# Designing a minibinder for a helix-turn-helix DNA binding domain protein

A tryptophan, the only one in its chain, marks the binding site on this helix-turn-helix DNA binding domain protein. The site also includes a tyrosine, two leucines, a glutamine and two arginines. All structures and binding effects described here are model predictions, and none is an experimental finding.

Target sequence: MKPISTATLKKRREREGYSQRQLALLCKCTQAAISALECGTMTQCSEDLANQIAKWLRRDVDELFIRNEDSRVARMTNAAGSKRQPVAA

Starting binder: NPPPNEPFSPAQEKKYMEMFFKHYDRFLKLQKKLKGGKISEEEFHRLTKKFLDSLDEEVIAEAQ

The predicted pose of the binder on its target:
């Protein structure tokens, strides 16, 4: 998952009153990971981490993060959905 | 002013983590109260923030 906006993520964290360190502790990740997401040096994170961040910031995950692959693949899959058919699994 | 993201020293960081895990049972009790409906989500987040702030204050106080 990718942050929709790094500034929005930072602003929402600040509004909830958690430091990067506190949020990292709650999400069971490193402060460096939170910092990297907020400054844009990390453009991808696991769905589990995105869900944890959204949980503690009291937002839906889709308000703070987008599914890069799901968004693009879903649009291409709607046109080519049968192409990813179960036979290819 | 937003909460500072100032780095703790390695010793402060270690103490912060130690205190969090030492008090983890209290944090679990807060989560159970939320799930049981004894506190609202707003109260839960307020108490969680208070808990984390008290840990930060204790780490800072020890540096003095």
């Amino acid at each position: 998952m990718k942050p929709i906006s790094t500034a929005t993520l930072k602003k929402r964290r600040e509004r909830e009153g958690y430091s990067q360190r506190q949020l990292a502790l709650l999400c069971k990740c490193t402060q460096a990971a939170i910092s990297a997401l907020e400054c844009g040096t990390m453009t991808q994170c696991s769905e589990d981490l995105a869900n944890q961040i959204a949980k503690w910031l009291r937002r839906d995950v889709d308000e703070l993060f987008i599914r890069n692959e799901d968004s693009r693949v879903a649009r291409m899959t709607n046109a080519a959905g049968s192409k990813r058919q179960p036979v290819a699994a | 002013n937003p909460p500072p993201n100032e780095p703790f020293s390695p010793a402060q960081e270690k103490k912060y983590m130690e205190m969090f895990f030492k008090h983890y049972d209290r944090f679990l009790k807060l989560q159970k109260k939320l799930k049981g409906g004894k506190i609202s989500e707003e109260e839960f987040h307020r108490l969680t923030k208070k808990f984390l702030d008290s840990l930060d204050e204790e780490v800072i106080a020890e540096a003095q």

The 64-residue binder meets the target with an N-terminal loop and two helices. Each candidate carries mutations in the binder and is compared with the template, the best design so far.

## Helix 1 and the target's Leu25

Binder residues Met17 and Phe20 both rest against the target's Leu25. What follows from Met17 to Pro with Phe20 to Met?

Result: Predicted affinity is higher, and this candidate becomes the template. Met20 keeps the contact, while Pro17 only grazes Leu25. Flexible methionine may fit the leucine better, but the two mutations cannot be judged separately.

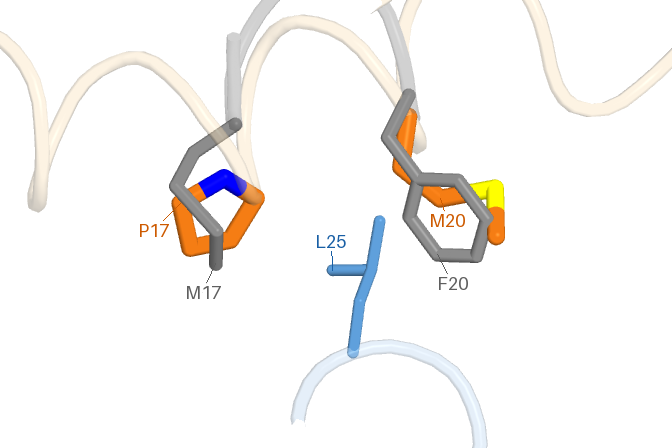
Phe20 to Met and Met17 to Pro beside target Leu25, with old side chains gray, new ones orange and target residues blue. The close-ups each come from a single predicted structure, whose polar contacts are dashed; only those that persist from model to model count as bonds in the text.

The binder's Met20 lies on target Leu25, and its Asp56, in helix 2, hydrogen-bonds to target Gln22. How do Met20 to Ile and Asp56 to Asn fare?

Result: The candidate ranks far lower, with no reliable binding pose. Either isoleucine's branched shape or the loss of negative charge could be responsible.

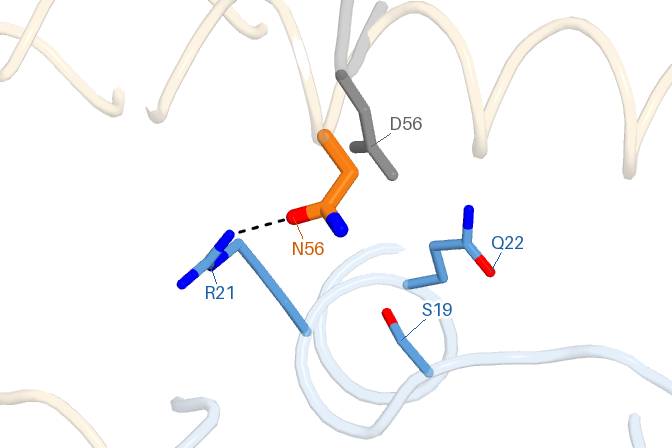
Asp56 to Asn, with target Ser19, Arg21 and Gln22.

## Helix 2 around the target's Tyr18

Binder Lys49 lies against target Gly17 and Tyr18, hydrogen-bonding to the Gly17 backbone and to Gln22. Binder Leu52 nestles among target Tyr18, Gln22 and Leu26. What do Lys49 to Val and Leu52 to His do, together with Met20 to Val at the Leu25 contact?

Result: They are predicted to be severely damaging, and the binder cannot be placed with confidence. Valine cannot supply lysine's side-chain hydrogen bonds, and histidine is more polar than leucine, so several causes are plausible.

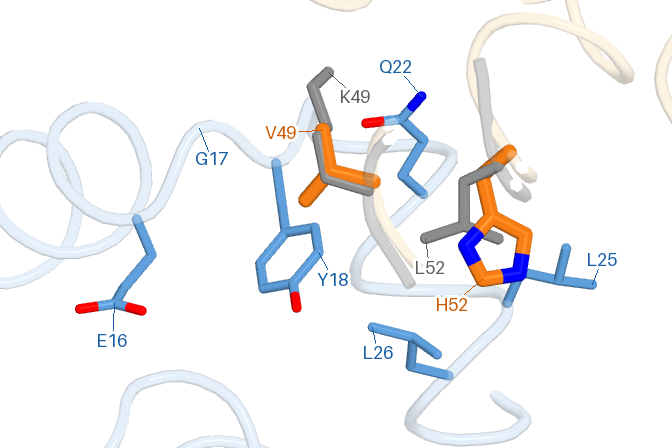
Leu52 to His and Lys49 to Val, laid onto the earlier pose, with target Glu16, Gly17, Tyr18, Gln22, Leu25 and Leu26.

In the binder's loop, Glu6 makes a backbone hydrogen bond to target Arg21, which Pro7 brushes. What if Glu6 to Tyr and Pro7 to Arg accompany Lys49 to Phe, at the Gly17 and Tyr18 contact?

Result: Predicted affinity is much lower, and the pose is uncertain. Phenylalanine lacks lysine's bonding amine, and the loop gains positive charge near an arginine; both may contribute.

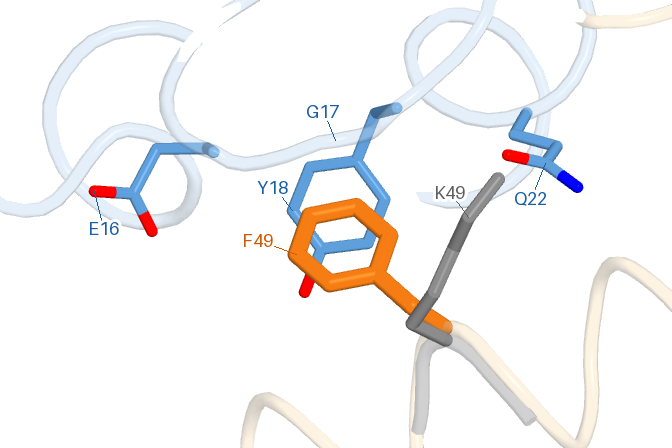
Lys49 to Phe, laid onto the earlier pose, with target Glu16, Gly17, Tyr18 and Gln22.

Binder Glu41 has no steady partner, whereas Leu52 touches target Tyr18, Gln22 and Leu26. How do Glu41 to Gln and Leu52 to Thr compare with the template?

Result: This pair ranks far lower and yields no dependable pose. Threonine is the likelier cause, being smaller and more polar than the leucine it replaces.

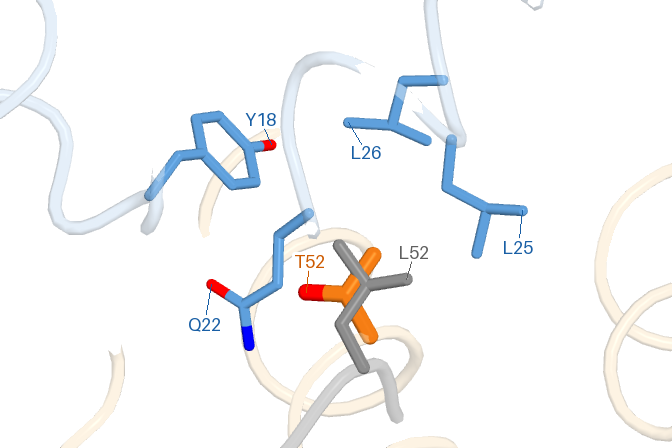
Leu52 to Thr, with target Tyr18, Gln22, Leu25 and Leu26.

What does Leu52 to Glu do alone, among those same target residues?

Result: It is expected to hurt greatly, again leaving no trustworthy pose. Here the effect belongs to one position, probably because a charge is costly to bury between tyrosine and leucine.

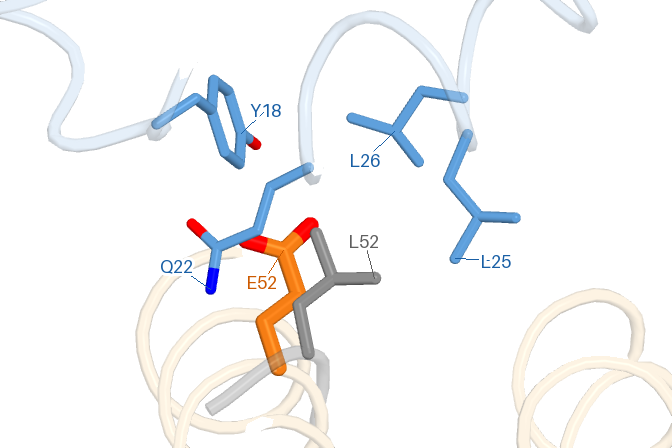
Leu52 to Glu, laid onto the earlier pose, with target Tyr18, Gln22, Leu25 and Leu26.

## The edge at the target's Arg58

Binder Glu42, in helix 2, makes only glancing contact with target Arg58. What is the effect of Glu42 to Asp?

Result: The mutation is predicted to be advantageous and joins the template. Asp42 forms a salt bridge with Arg58. Since the charge is unchanged, the shorter side chain probably positions it better.

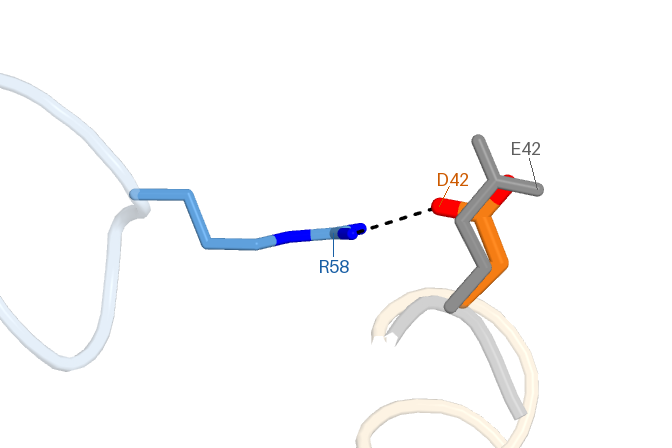
Glu42 to Asp, with target Arg58.

## The target's Arg21, Gln22 and Leu25

Binder Phe8 leans on target Arg21, Pro17 grazes Leu25, and Asp53 hydrogen-bonds to Gln22. What comes of Phe8 to Leu, Pro17 to Trp and Asp53 to Gly?

Result: Predicted affinity is lower. Leu8 keeps its contact, Trp17 reaches target Leu25 and Lys28, and binder Thr48 meets Leu26. However, Gly53 loses the hydrogen bond, and binder Lys49 trades its two for one to the target's Glu16 backbone. Glycine may also destabilize helix 2.

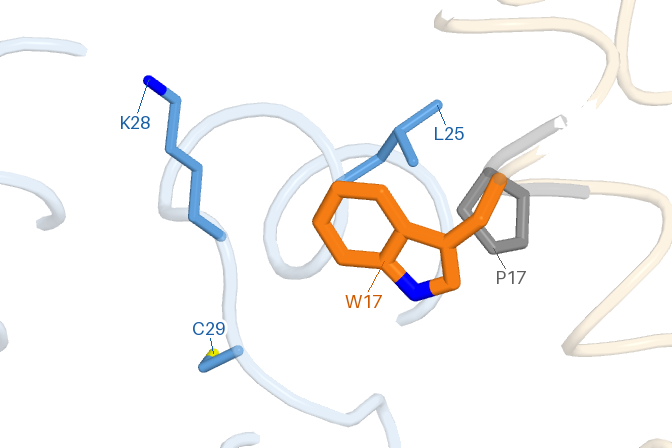
Pro17 to Trp, with target Leu25, Lys28 and Cys29.

Binder Tyr16 sits against target Arg21 and Leu25, Glu13 skims Gln31, and Ala63 has no lasting contact. Where do Glu13 to Asn, Tyr16 to Phe and Ala63 to Ser place the design?

Result: It ranks higher and becomes the template. Phe16 keeps both contacts and adds target Gln22, while Asn13 and Ser63 have no steady partners. Dropping the hydroxyl may let the ring settle closer, though that mutation is not tested alone.

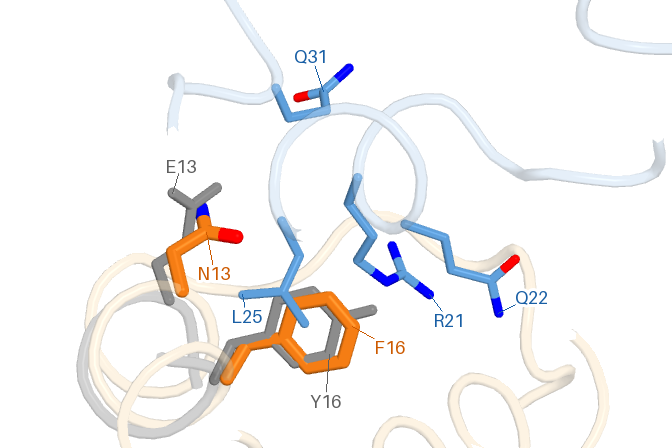
Tyr16 to Phe and Glu13 to Asn, with target Arg21, Gln22, Leu25 and Gln31.

## Along helix 2

Binder Asp42 pairs with target Arg58, His45 hydrogen-bonds to Tyr18 while touching Trp56 and Arg58, and Leu52 sits among Tyr18, Gln22 and Leu26. What happens with Asp42 to Lys, His45 to Lys and Leu52 to Phe?

Result: Predicted affinity is far lower, without a credible pose. The two lysines may repel Arg58, and phenylalanine may be too bulky for position 52.

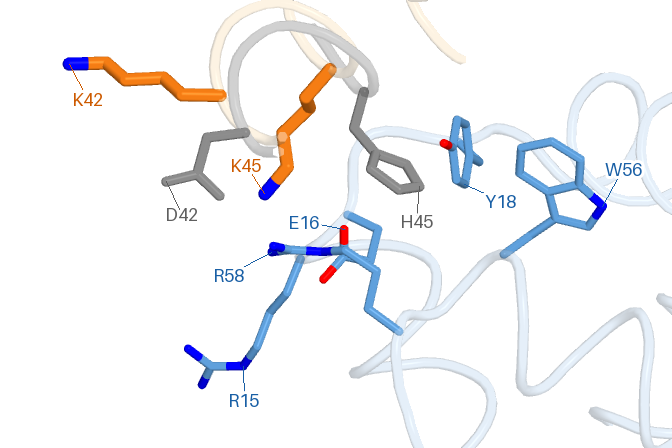
His45 to Lys and Asp42 to Lys, with target Arg15, Glu16, Tyr18, Trp56 and Arg58.

Binder Thr48 touches target Tyr18, Asp56 has a salt bridge to Arg21 and a hydrogen bond to Gln22, and Tyr24 has no steady contact. What do Tyr24 to Arg, Thr48 to Val and Asp56 to Glu bring?

Result: The set is expected to help, and all three enter the template. Val48 adds target Leu26, Glu56 keeps both polar links while also lying against Gln22, and Arg24 stays unengaged. A greasier side chain at 48 and a longer acid at 56 may each improve the fit.

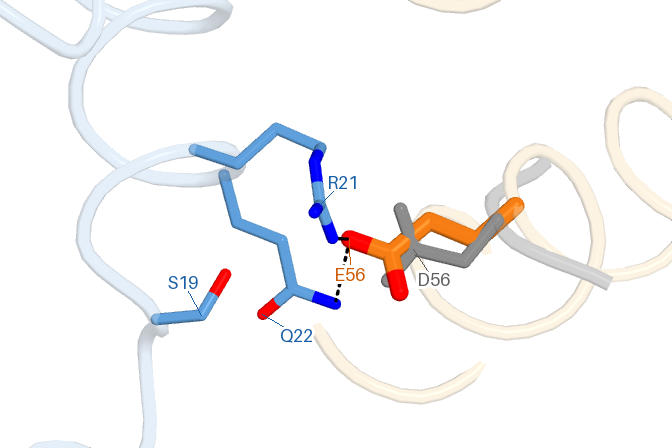
Asp56 to Glu, with target Ser19, Arg21 and Gln22.

## The binder's loop and the target's Arg21

Binder Glu6 bonds through its backbone to target Arg21, while Met19 and Lys29 have no steady contacts. How do Glu6 to Arg, Met19 to Leu and Lys29 to Ala fare?

Result: The candidate ranks lower. Arg6 loses the hydrogen bond, and Leu19 and Ala29 gain nothing. Binder Pro17 also loses its packing against Leu25, and Lys49 its bond to Gln22. Repulsion between the arginines may displace the loop.

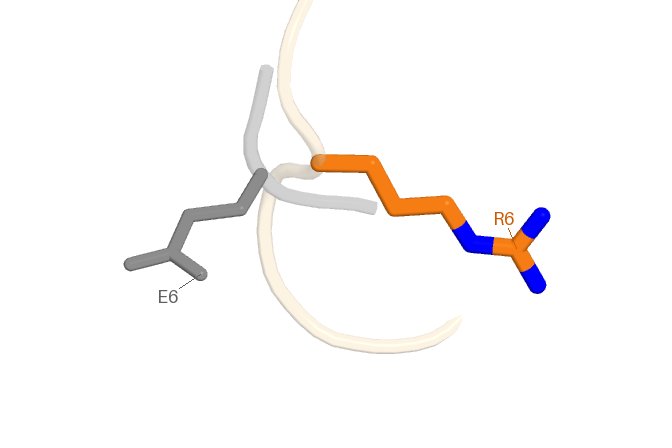
Glu6 to Arg, with no target residue close enough to be drawn.

Binder Glu6, Phe16 and Glu56 all contact target Arg21; the last two also touch Gln22, and Phe16 meets Leu25. What follows from Glu6 to Leu, Phe16 to Leu and Glu56 to Tyr?

Result: The combination is predicted to be highly damaging. Leu6 hardly reaches Arg21, Leu16 loses Gln22, and Tyr56 has no steady contact. Binder His45, Lys49 and Leu52 also rearrange their contacts. Removing two acids near Arg21 is a plausible cause.

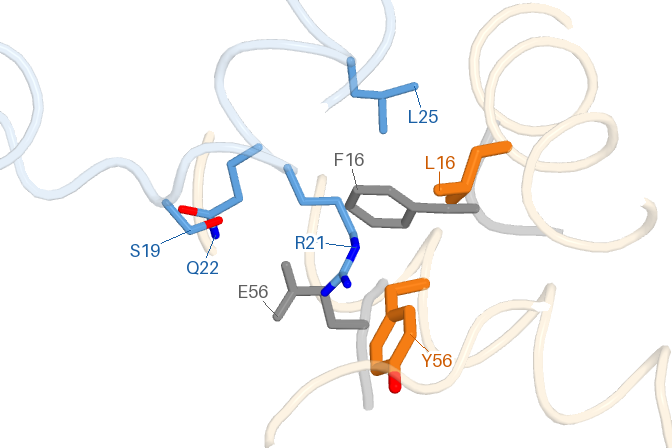
Glu56 to Tyr and Phe16 to Leu, with target Ser19, Arg21, Gln22 and Leu25.

## The target's Leu26, Trp56 and Arg58

Binder Phe27 covers target Leu26 and Trp56, Phe8 leans on Arg21, and Asp53 bonds to Gln22. What is the effect of Phe8 to Gln, Phe27 to Val and Asp53 to Tyr?

Result: The design ranks far lower, and its placement is unreliable. Valine may be too small to span Leu26 and Trp56, though the other mutations could share the cost.

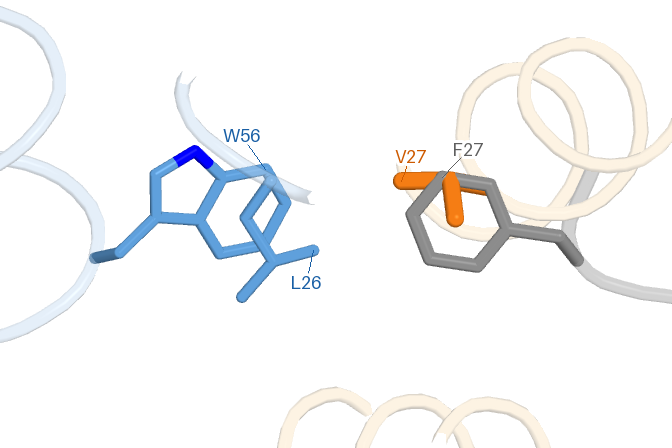
Phe27 to Val, with target Leu26 and Trp56.

Binder Asn13 brushes target Arg21, Val48 touches Tyr18 and Leu26, and Glu56 links Arg21 and Gln22. What about Asn13 to Ser, Val48 to Leu and Glu56 to Lys?

Result: Predicted affinity is much lower. Leu48 additionally reaches target Trp56, but Ser13 and Lys56 have no steady contacts, and binder Lys49 loses both hydrogen bonds. Reversing the charge beside Arg21 probably outweighs any extra packing.

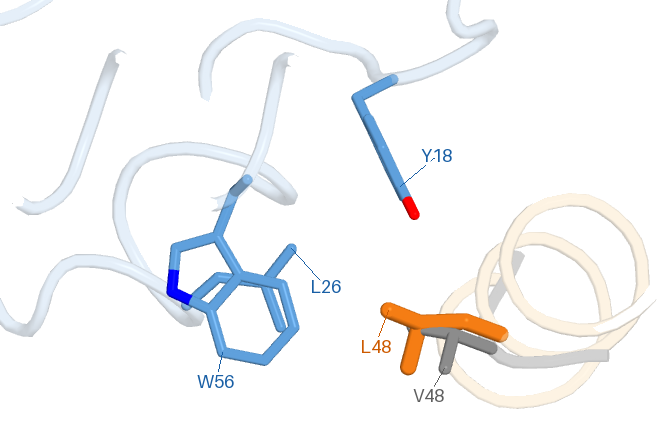
Val48 to Leu, with target Tyr18, Leu26 and Trp56.

Binder Glu41 skims target Arg58, Asp42 forms a salt bridge with it, and Asp53 bonds to Gln22. What do Glu41 to Tyr, Asp42 to Tyr and Asp53 to Ala do?

Result: They are predicted to be tolerated, ranking about level with the template, which is kept. Tyr41 still skims Arg58, but the salt bridge and hydrogen bond disappear. Binder Phe16 leaves Gln22, and Lys49 switches to the target's Glu16 backbone. The contacts do not explain why these losses cost so little.

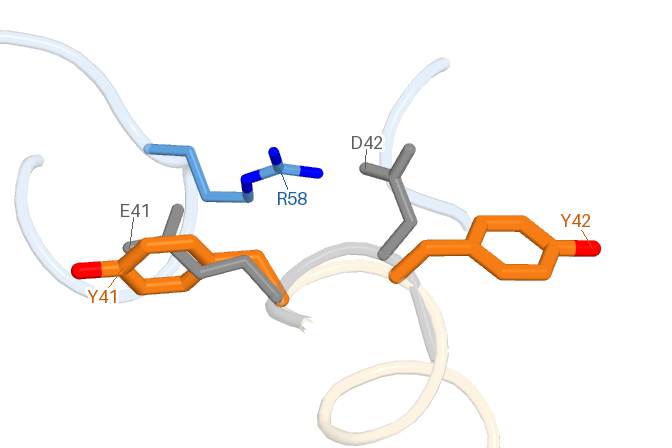
Glu41 to Tyr and Asp42 to Tyr, with target Arg58.

Binder Phe8 and Phe16 flank target Arg21, with Phe16 also on Gln22 and Leu25, while Val48 touches Tyr18 and Leu26. How do Phe8 to Pro, Phe16 to Trp and Val48 to Arg turn out?

Result: They are expected to hurt badly, and no convincing pose emerges. Arginine brings bulk and charge to a largely nonpolar patch, and both ring replacements may disturb packing around Arg21.

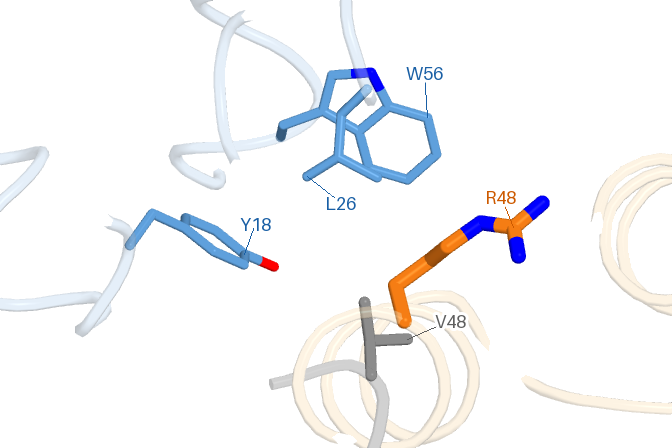
Val48 to Arg, with target Tyr18, Leu26 and Trp56.

## Beside the target's Gln22

Binder Asp53 hydrogen-bonds to target Gln22, while Pro4 and Lys35 have no steady partners. What comes of Pro4 to Leu, Lys35 to Ala and Asp53 to Glu?

Result: Predicted affinity is higher, and the candidate becomes the template. Leu4 just reaches target Arg21, Ala35 stays unengaged, and Glu53 gives up the hydrogen bond. Binder Phe16 again leaves Gln22, and Lys49 swaps its two bonds for one to the target's Glu16 backbone. These contacts do not account for the gain, although glutamate favors helices more than aspartate does.

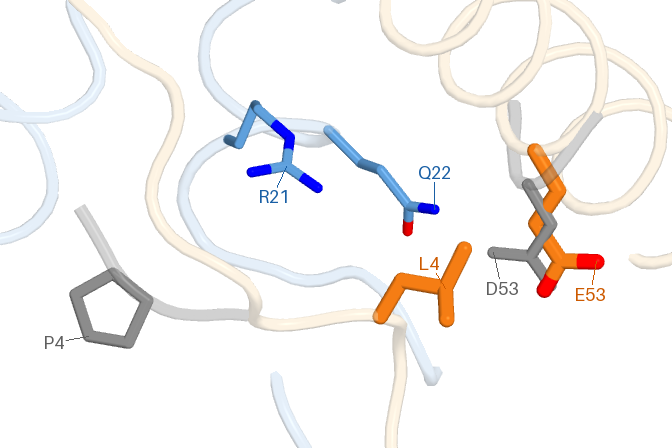
Asp53 to Glu and Pro4 to Leu, with target Arg21 and Gln22.

## The whole interface

This last template is the best design overall. It ranks far higher than the starting binder, and its interface is predicted with confidence.

Final binder: NPPLNEPFSPAQNKKFPEMMFKHRDRFLKLQKKLAGGKISEDEFHRLVKKFLESLEEEVIAESQ

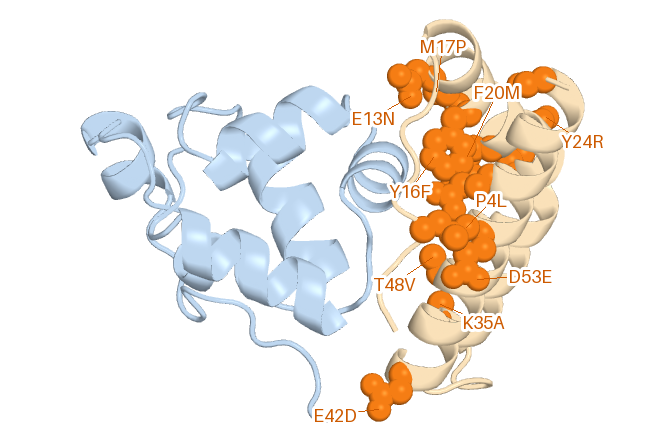
The final complex, with the target pale blue, the binder pale orange and side chains that differ from the start as orange spheres.

The predictions favor nonpolar cover for the target's Tyr18, Leu26 and Trp56, supplied by binder Phe27, Phe44, Val48 and Leu52. Leucine at 52 has the clearest support, since every candidate replacing it ranks far lower. Binder Phe16, Pro17 and Met20 cover target Leu25, while His45 and Lys49 add hydrogen bonds to Tyr18 and the nearby backbone.

Around the target's arginines, the predictions favor acids. Binder Glu56 links Arg21 and Gln22, with Glu6 and Phe8 also holding Arg21. Asp42 pairs helpfully with Arg58, although one candidate loses that bridge at no net cost. The hydrogen bond from binder position 53 appears dispensable.

The predictions argue against polar or bulky residues at binder position 52, losing the acid at 56, and placing positive charge near either arginine. Most of these preferences rest on combined mutations, so they are firmer for the pattern than for any single side chain.